# Mutating an antibody Fv against a DUF427 domain-containing protein

The target is a DUF427 domain-containing protein from Pseudomonadota.

Target sequence: MTGPSITITPNPHRIRVMLGGTIVAETTRALTLREGAMPPVLYIPREDAEMDLFARTAHRTHCPHKGDASYFSLTAGGVERANAVWSYETPFPAVAAIKDHLAFYPGKVDAIEEFED

Starting Fv, numbered sequentially along each chain: VH: DVQLQESGPSLVKPSQTLSLTCSVTGDSVSDDGWSWIRKFPGNRLEYMGYVEHDGYIYYNPSLKSRISITRDTSKNQYYLDLNSVTTEDTATYYCANTGLEYWGQGTLVTVSA VL: DIVLTQSPATLSVTPGNSVSLSCRASQSILDNLHWYQQKSHESPRLLIKAASELESGIPSRFSGSGSGTDFTLSINSVETEDFGMYFCQQSKNNPMTFGGGTKLEIK

The two are predicted to dock like this:
Amino acid sequence: MTGPSITITPNPHRIRVMLGGTIVAETTRALTLREGAMPPVLYIPREDAEMDLFARTAHRTHCPHKGDASYFSLTAGGVERANAVWSYETPFPAVAAIKDHLAFYPGKVDAIEEFED
Amino acid sequence: DVQLQESGPSLVKPSQTLSLTCSVTGDSVSDDGWSWIRKFPGNRLEYMGYVEHDGYIYYNPSLKSRISITRDTSKNQYYLDLNSVTTEDTATYYCANTGLEYWGQGTLVTVSA
Amino acid sequence: DIVLTQSPATLSVTPGNSVSLSCRASQSILDNLHWYQQKSHESPRLLIKAASELESGIPSRFSGSGSGTDFTLSINSVETEDFGMYFCQQSKNNPMTFGGGTKLEIK
């Protein structure tokens, strides 16, 4: 099998996502998705996010390895970031663990912090 | 099979813009992420930046005021523009997918008056 | 930026013997360390992902180990086609960075 070498593992650290001086998500249950030698992507459960700050949009993208992504805009602390968040709501079976998790573009939030403590 | 090939000038004058093309066959440019890497004389490698399948772009901060990465899905190509070059930009330039699994053969670009 | 330091700079070996190449990171990168081979006039070739995962098509004489800051690429019973440059690369933080390389040459 020469398909994608995607691995998904629990992230052992506390993850915090910031926008407009506001914590928009904070979790100890993030998943780390690795694909080849790419930078890893953190996937955060919706239960650990302030979902009232997230607005679903009509934007969609397709990843041939993960499926169709849905998008959310963020508004926090008077700051709005269009389509800053993606989520696979019907992921392909190989990446089923990330179903309904949230991933953030680093350039569209103020910080994605990883606390080693 | 996926193949990448760099093309462009081998000699660029200081202060000019270095422009390179990567032609992709065997995969669609819209289905993967694509990057530029360069290797200086003396074997030092630098990751310059990438564009993802969804259009997200990252540039190495050391280059962000000078670098542009774009793609043309209809031609199945992606591009590097590096502005205001100096002799310190002399290097072999590689295109590769973002996962660094597929690489072009590399093209030497010399920046010289 | 995360600095990767490779040692030794040059390693001379007789074919058939085994070698180990070192890569040290300036801060913990967990297992986000990858190894590449580059022969003269060729592009880099990915050997090892995530510290220890052998890339498809790479001979089993190659292996990787380590986590955190100290990483090792091992080649059991070096063959003549193995001579060339070896680079490590981290993907923990942007900008992704490479080590300075180890040249593996015939003794």
């Amino acid at each position: 099998m020469t398909g994608p070498s995607i691995t998904i593992t629990p992230n052992p650290h506390r993850i915090r996502v910031m926008l407009g001086g506001t914590i928009v998500a904070e979790t100890t249950r993030a998943l780390t998705l690795r694909e080849g030698a790419m930078p890893p992507v953190l996937y955060i459960p919706r239960e650990d996010a302030e979902m009232d700050l997230f607005a679903r949009t009509a934007h969609r993208t397709h990843c041939p390895h993960k499926g169709d992504a849905s998008y959310f805009s963020l508004t926090a602390g008077g700051v709005e970031r269009a389509n800053a968040v993606w989520s696979y709501e019907t992921p392909f079976p190989a990446v089923a663990a990330i179903k309904d998790h949230l991933a953030f573009y680093p350039g569209k939030v103020d910080a994605i912090e990883e606390f080693e403590d | 099979d996926v193949q990448l090939q760099e093309s462009g000038p081998s000699l660029v004058k200081p202060s000019q813009t270095l422009s390179l093309t990567c032609s992709v066959t065997g995969d669609s440019v819209s289905d993967d992420g694509w990057s530029w890497i360069r290797k200086f004389p003396g074997n030092r490698l630098e990751y310059m930046g990438y564009v993802e399948h969804d259009g997200y772009i990252y540039y190495n901060p050391s280059l962000k005021s000078r670098i542009s990465i774009t793609r043309d899905t209809s031609k199945n190509q992606y591009y590097l523009d590096l502005n205001s070059v100096t002799t310190e930009d002399t290097a072999t330039y590689y295109c590769a997918n973002t996962g660094l699994e597929y690489w072009g053969q590399g093209t030497l670009v010399t920046v010289s008056a | 930026d995360i600095v990767l330091t490779q040692s030794p700079a040059t390693l001379s070996v007789t074919p058939g013997n085994s070698v180990s190449l070192s890569c040290r990171a300036s801060q913990s990168i967990l297992d986000n360390l990858h190894w590449y081979q580059q022969k003269s006039h060729e592009s880099p070739r990915l050997l090892i992902k995530a510290a220890s995962e052998l890339e498809s098509g790479i001979p089993s004489r190659f292996s990787g180990s380590g986590s955190g800051t100290d990483f090792t690429l091992s080649i059991n019973s070096v063959e003549t086609e193995d001579f060339g440059m070896y680079f490590c690369q981290q993907s923990k933080n942007n900008p992704m960075t490479f080590g300075g390389g180890t040249k593996l040459e015939i003794k």

All structures and effects on binding are computed predictions, not measurements.

## 1. Heavy positions 53 and 101

Changing heavy H to D at position 53 and heavy E to Q at position 101 is predicted to destabilize the complex severely. In the starting design, which serves as the reference, heavy H53 in CDR-H2 rests against target C63, while heavy E101 in CDR-H3 only grazes target S5 and G36. The mutant cannot be placed reliably on the target. Trading a ring for a short carboxylate may spoil the fit at C63, but the two effects cannot be separated. Neither mutation is kept.

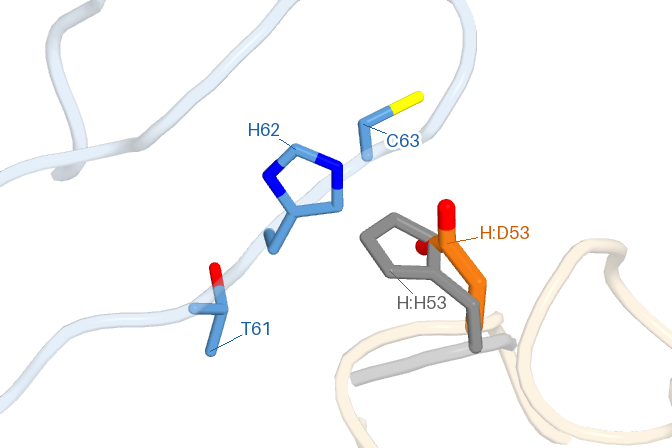
Heavy H to D at position 53 beside target T61, H62 and C63, with the old side chain gray, the new one orange and target residues blue. Each close-up shows one of several predicted models, with close polar atoms joined by dashes; the text follows the consensus of the predictions, so the two can differ.

## 2. Heavy position 31

With heavy D to P at position 31, predicted binding is reduced, so the reference stands. This CDR-H1 aspartate lies against target P64, whereas proline only skims H62 and P64. Light M96 gains contact with target M38, apparently too little to offset the looser fit.

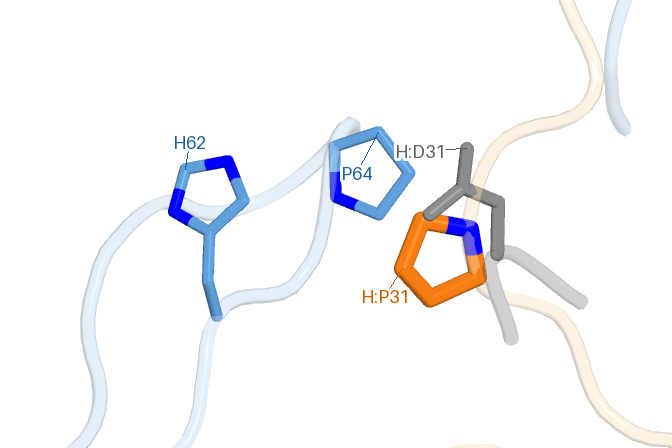
Heavy D to P at position 31, with target H62 and P64.

## 3. Light positions 30 and 91

Light L to I at position 30 together with light S to K at position 91 is predicted to weaken binding greatly, and both are dropped. In the reference, light L30 in CDR-L1 contacts target H13, and light S91 in CDR-L3 sits just at the edge of target A37, M38, P39 and P40. The mutant has no dependable binding mode. A long, charged lysine plausibly fits poorly beside that nonpolar loop.

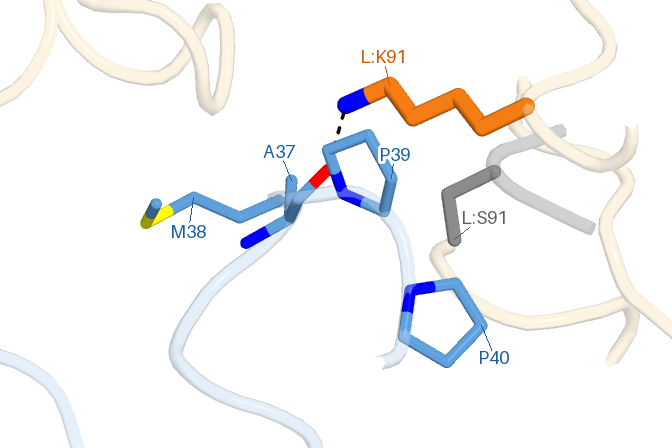
Light S to K at position 91, with target A37 through P40.

## 4. Heavy position 56

Predicted binding is sharply reduced by heavy Y to T at position 56, leaving the reference in place. Heavy Y56 in CDR-H2 leans on target Y105 and hydrogen-bonds to the backbone of G107. The mutant's placement is uncertain, but threonine is probably too short for either role.

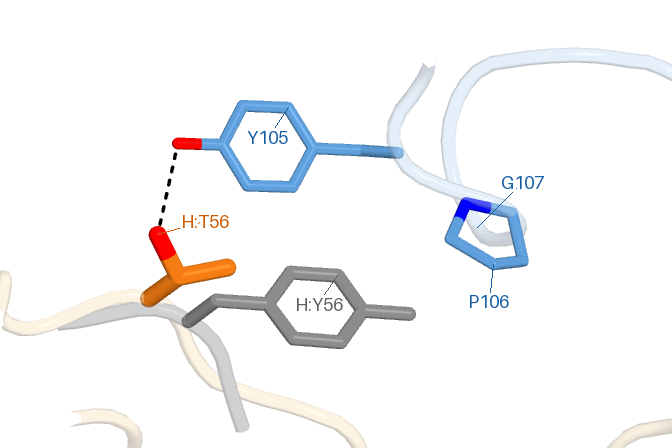
Heavy Y to T at position 56, with target Y105, P106 and G107.

## 5. Light position 30

Light L to I at position 30, on its own, leaves predicted binding essentially unchanged and is not adopted. Leucine contacts target H13, while isoleucine contacts E114 instead. Since this swap is tolerated, the lysine at light position 91 is the likely cause of the loss in mutant 3.

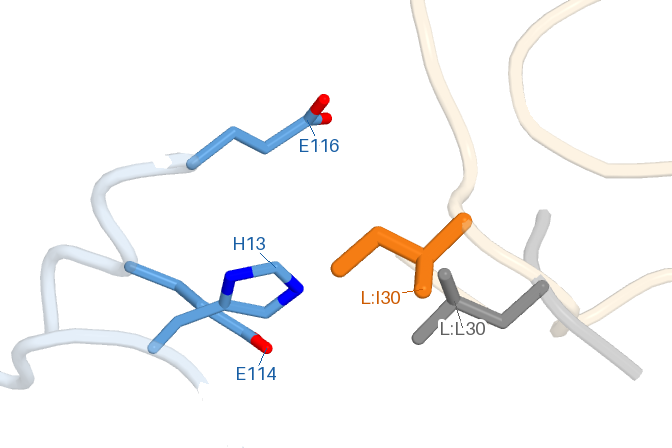
Light L to I at position 30, with target H13, E114 and E116.

## 6. Light position 30

Light L to P at position 30 is predicted to destabilize the complex strongly and is discarded. The reference leucine meets target H13, but no trustworthy arrangement emerges with proline. Unlike isoleucine, proline restricts the backbone and has little reach, so it may distort CDR-L1 or fall short of the target.

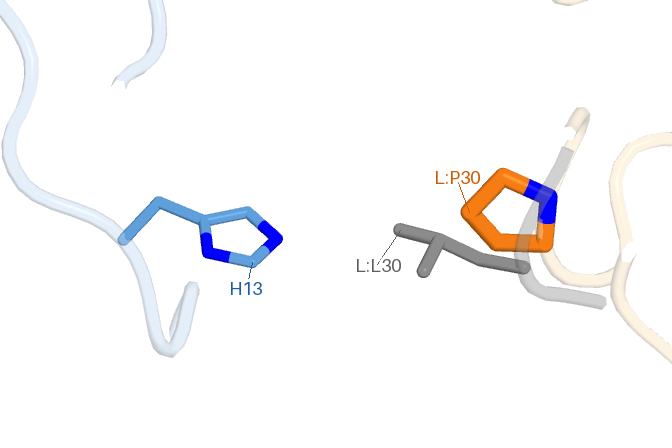
Light L to P at position 30, with target H13.

## 7. Heavy position 56

Heavy Y to F at position 56 is predicted to weaken binding drastically, so tyrosine stays. Phenylalanine retains a ring that could meet target Y105 but lacks the hydroxyl to bond with the G107 backbone. This suggests that the hydroxyl matters, although the mutant complex is too uncertain to inspect.

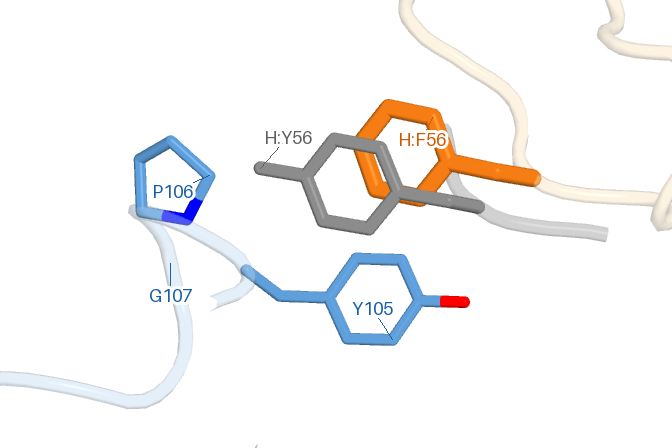
Heavy Y to F at position 56, with target Y105, P106 and G107.

## 8. Heavy positions 52 and 54

When heavy E to F at position 52 joins heavy D to S at position 54, predicted binding is greatly reduced, and neither is kept. In the reference CDR-H2, E52 brushes target M38, while D54 contacts target T61 and Y105 and hydrogen-bonds to the latter. The mutant finds no reliable position. Added bulk at 52, loss of the carboxylate at 54, or both could be responsible.

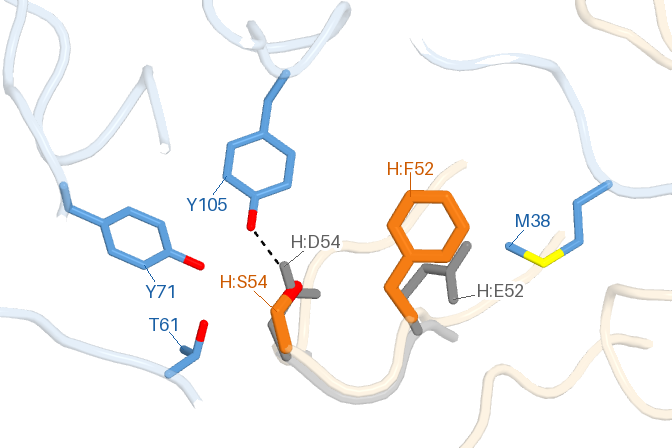
Heavy E to F at position 52 and D to S at position 54, with target M38, T61, Y71 and Y105.

## 9. Heavy position 99 and light position 31

Heavy G to S at position 99 plus light D to E at position 31 is predicted to stabilize the complex, and this mutant becomes the reference. Heavy S99 in CDR-H3 preserves glycine's main-chain hydrogen bond to the backbone of target A37, and neighboring heavy L100 now contacts A37 too. Light E31 in CDR-L1 keeps the salt bridge to target R34 and also lies against that arginine, perhaps thanks to its extra methylene. Either mutation could supply the gain.

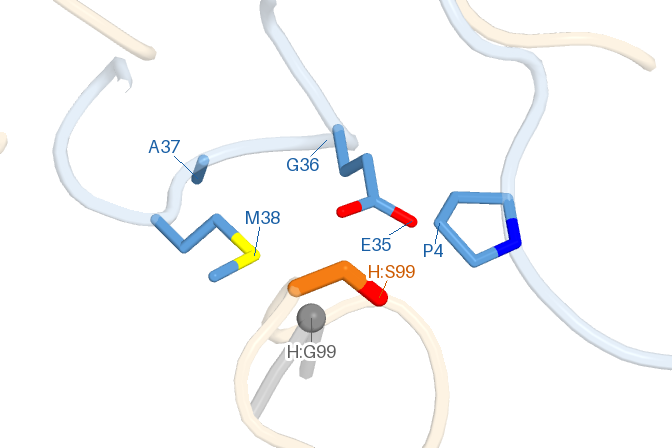
Heavy G to S at position 99, with target P4 and E35 through M38.

## 10. Heavy position 98 and light position 95

With heavy T to I at position 98 and light P to H at position 95, predicted binding is improved, and both enter the reference. Heavy residue 98 in CDR-H3 contacts target M38 before and after, and nonpolar isoleucine may suit methionine better. Light residue 95 in CDR-L3 has no persistent target contact in either form, though it could influence loop shape. Neither mutation can be credited alone.

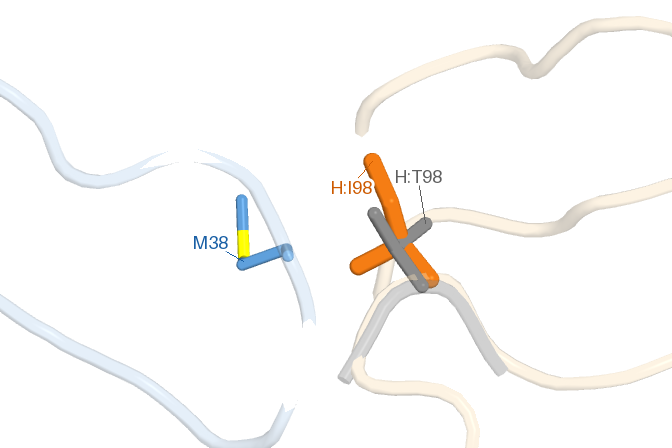
Heavy T to I at position 98, with target M38.

## 11. Heavy positions 98 and 99

Heavy I to G at position 98 with heavy S to G at position 99 leaves predicted binding about the same, so the reference keeps I98 and S99. Glycine at 98 gives up most of the contact with target M38, but the backbone bond from 99 to target A37 survives, and heavy E101 now meets target G36. A more flexible loop may compensate for the missing side chains.

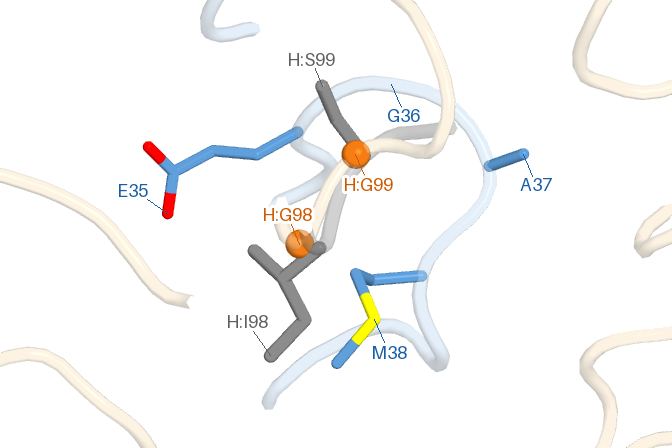
Heavy I to G at position 98 and S to G at position 99, with target E35 through M38.

## 12. Heavy position 52

Heavy E to N at position 52 is predicted to strengthen binding and is carried into the reference. Glutamate makes marginal contact with target M38, and asparagine has no lasting contact at all. Adjacent heavy H53, however, gains a hydrogen bond to the backbone of target H62. The benefit seems indirect: a smaller, neutral residue may let CDR-H2 settle more favorably.

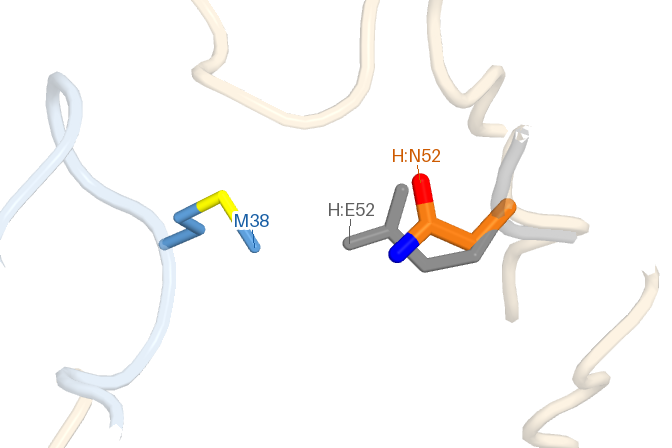
Heavy E to N at position 52, with target M38.

## 13. Light positions 91 and 92

Light S to F at position 91 and light K to N at position 92 are together predicted to destabilize the complex severely, and both are dropped. In the current reference, light S91 nestles against target M38 and P39. Light K92, initially salt-bridged to target E114, now only grazes E116. No credible complex is obtained for the mutant. Crowding at 91 would agree with mutant 3, although the mutation at 92 may contribute.

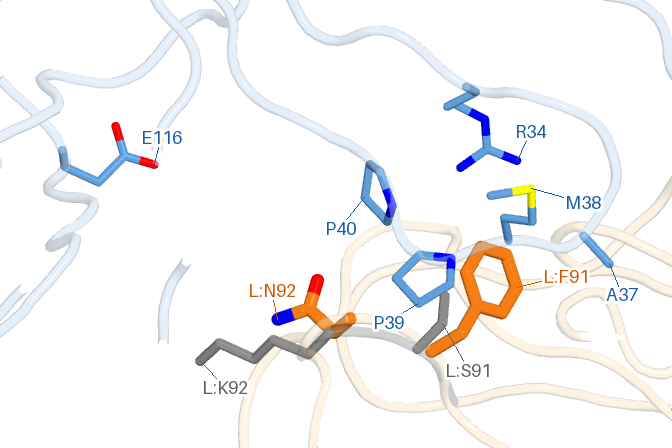
Light S to F at position 91 and K to N at position 92, with target R34, A37 through P40 and E116.

## 14. Heavy positions 56 and 98

Combining heavy Y to R at position 56 with heavy I to K at position 98 is predicted to weaken binding greatly, and the reference is retained. The new residues still contact target Y105 and M38 respectively, but the bond to target G107 disappears, and heavy D54 loses its hold on T61 and Y105. Heavy Y50 gains contact with target M38, while heavy E101 and light H34 hydrogen-bond to the backbones of target S5 and A37 respectively. These additions apparently do not compensate.

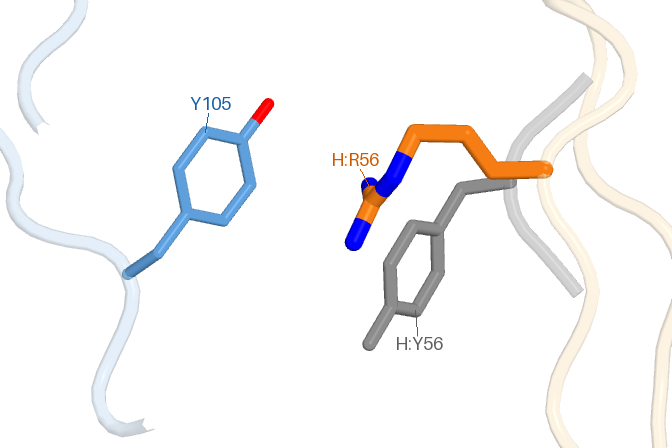
Heavy Y to R at position 56 beside target Y105, with the old binder laid onto the new pose.

## 15. Heavy position 56

With heavy Y to R at position 56 alone, predicted binding is again greatly reduced, and the mutant is set aside. Arginine reaches target Y105 but lacks tyrosine's bond to G107 and brings positive charge near target K108. Heavy D54 also stops resting against Y105. This mutation is thus enough for a large loss without the lysine of mutant 14, probably through the missing hydrogen bond and charge repulsion.

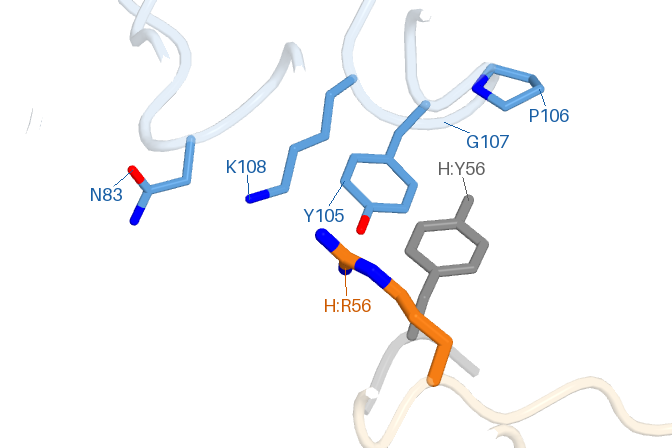
Heavy Y to R at position 56, with target N83 and Y105 through K108.

## The final design

Mutant 12 is the best overall, with predicted binding greatly improved over the start. Its heavy chain carries E to N at position 52, T to I at position 98 and G to S at position 99. Its light chain carries D to E at position 31 and P to H at position 95.

Final sequence: VH: DVQLQESGPSLVKPSQTLSLTCSVTGDSVSDDGWSWIRKFPGNRLEYMGYVNHDGYIYYNPSLKSRISITRDTSKNQYYLDLNSVTTEDTATYYCANISLEYWGQGTLVTVSA VL: DIVLTQSPATLSVTPGNSVSLSCRASQSILENLHWYQQKSHESPRLLIKAASELESGIPSRFSGSGSGTDFTLSINSVETEDFGMYFCQQSKNNHMTFGGGTKLEIK

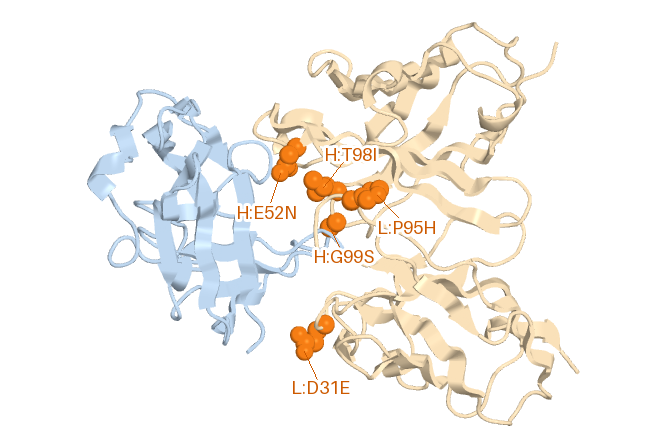
The final complex, with the target pale blue, the binder pale orange and side chains that differ from the start as orange spheres.

## What this target wants from a binder

The predictions most clearly favor tyrosine at heavy 56, offering a ring to target Y105 and a hydroxyl to the G107 backbone. They also favor retaining heavy H53 against target H62 and C63 and heavy D54 against T61 and Y105, though neither is tested alone. Nearby, small, neutral N52 is preferred, as is heavy D31 against target P64.

Around the target loop from G36 to P40, the favored design combines nonpolar contact with backbone hydrogen bonds. Heavy I98 and L100, a small serine at light 91, and light M96 line this loop, while the heavy 99 backbone and light Q89 bond to target A37. Heavy 98 and 99 tolerate a pair of glycines.

Light 30 accepts either leucine or isoleucine. Light N32 hydrogen-bonds to target R34, but the light E31 salt bridge is not among the final contacts, so it should not be considered essential.

The predictions disfavor threonine, phenylalanine or arginine at heavy 56, proline at heavy 31 or light 30, and probably any bulky side chain at light 91.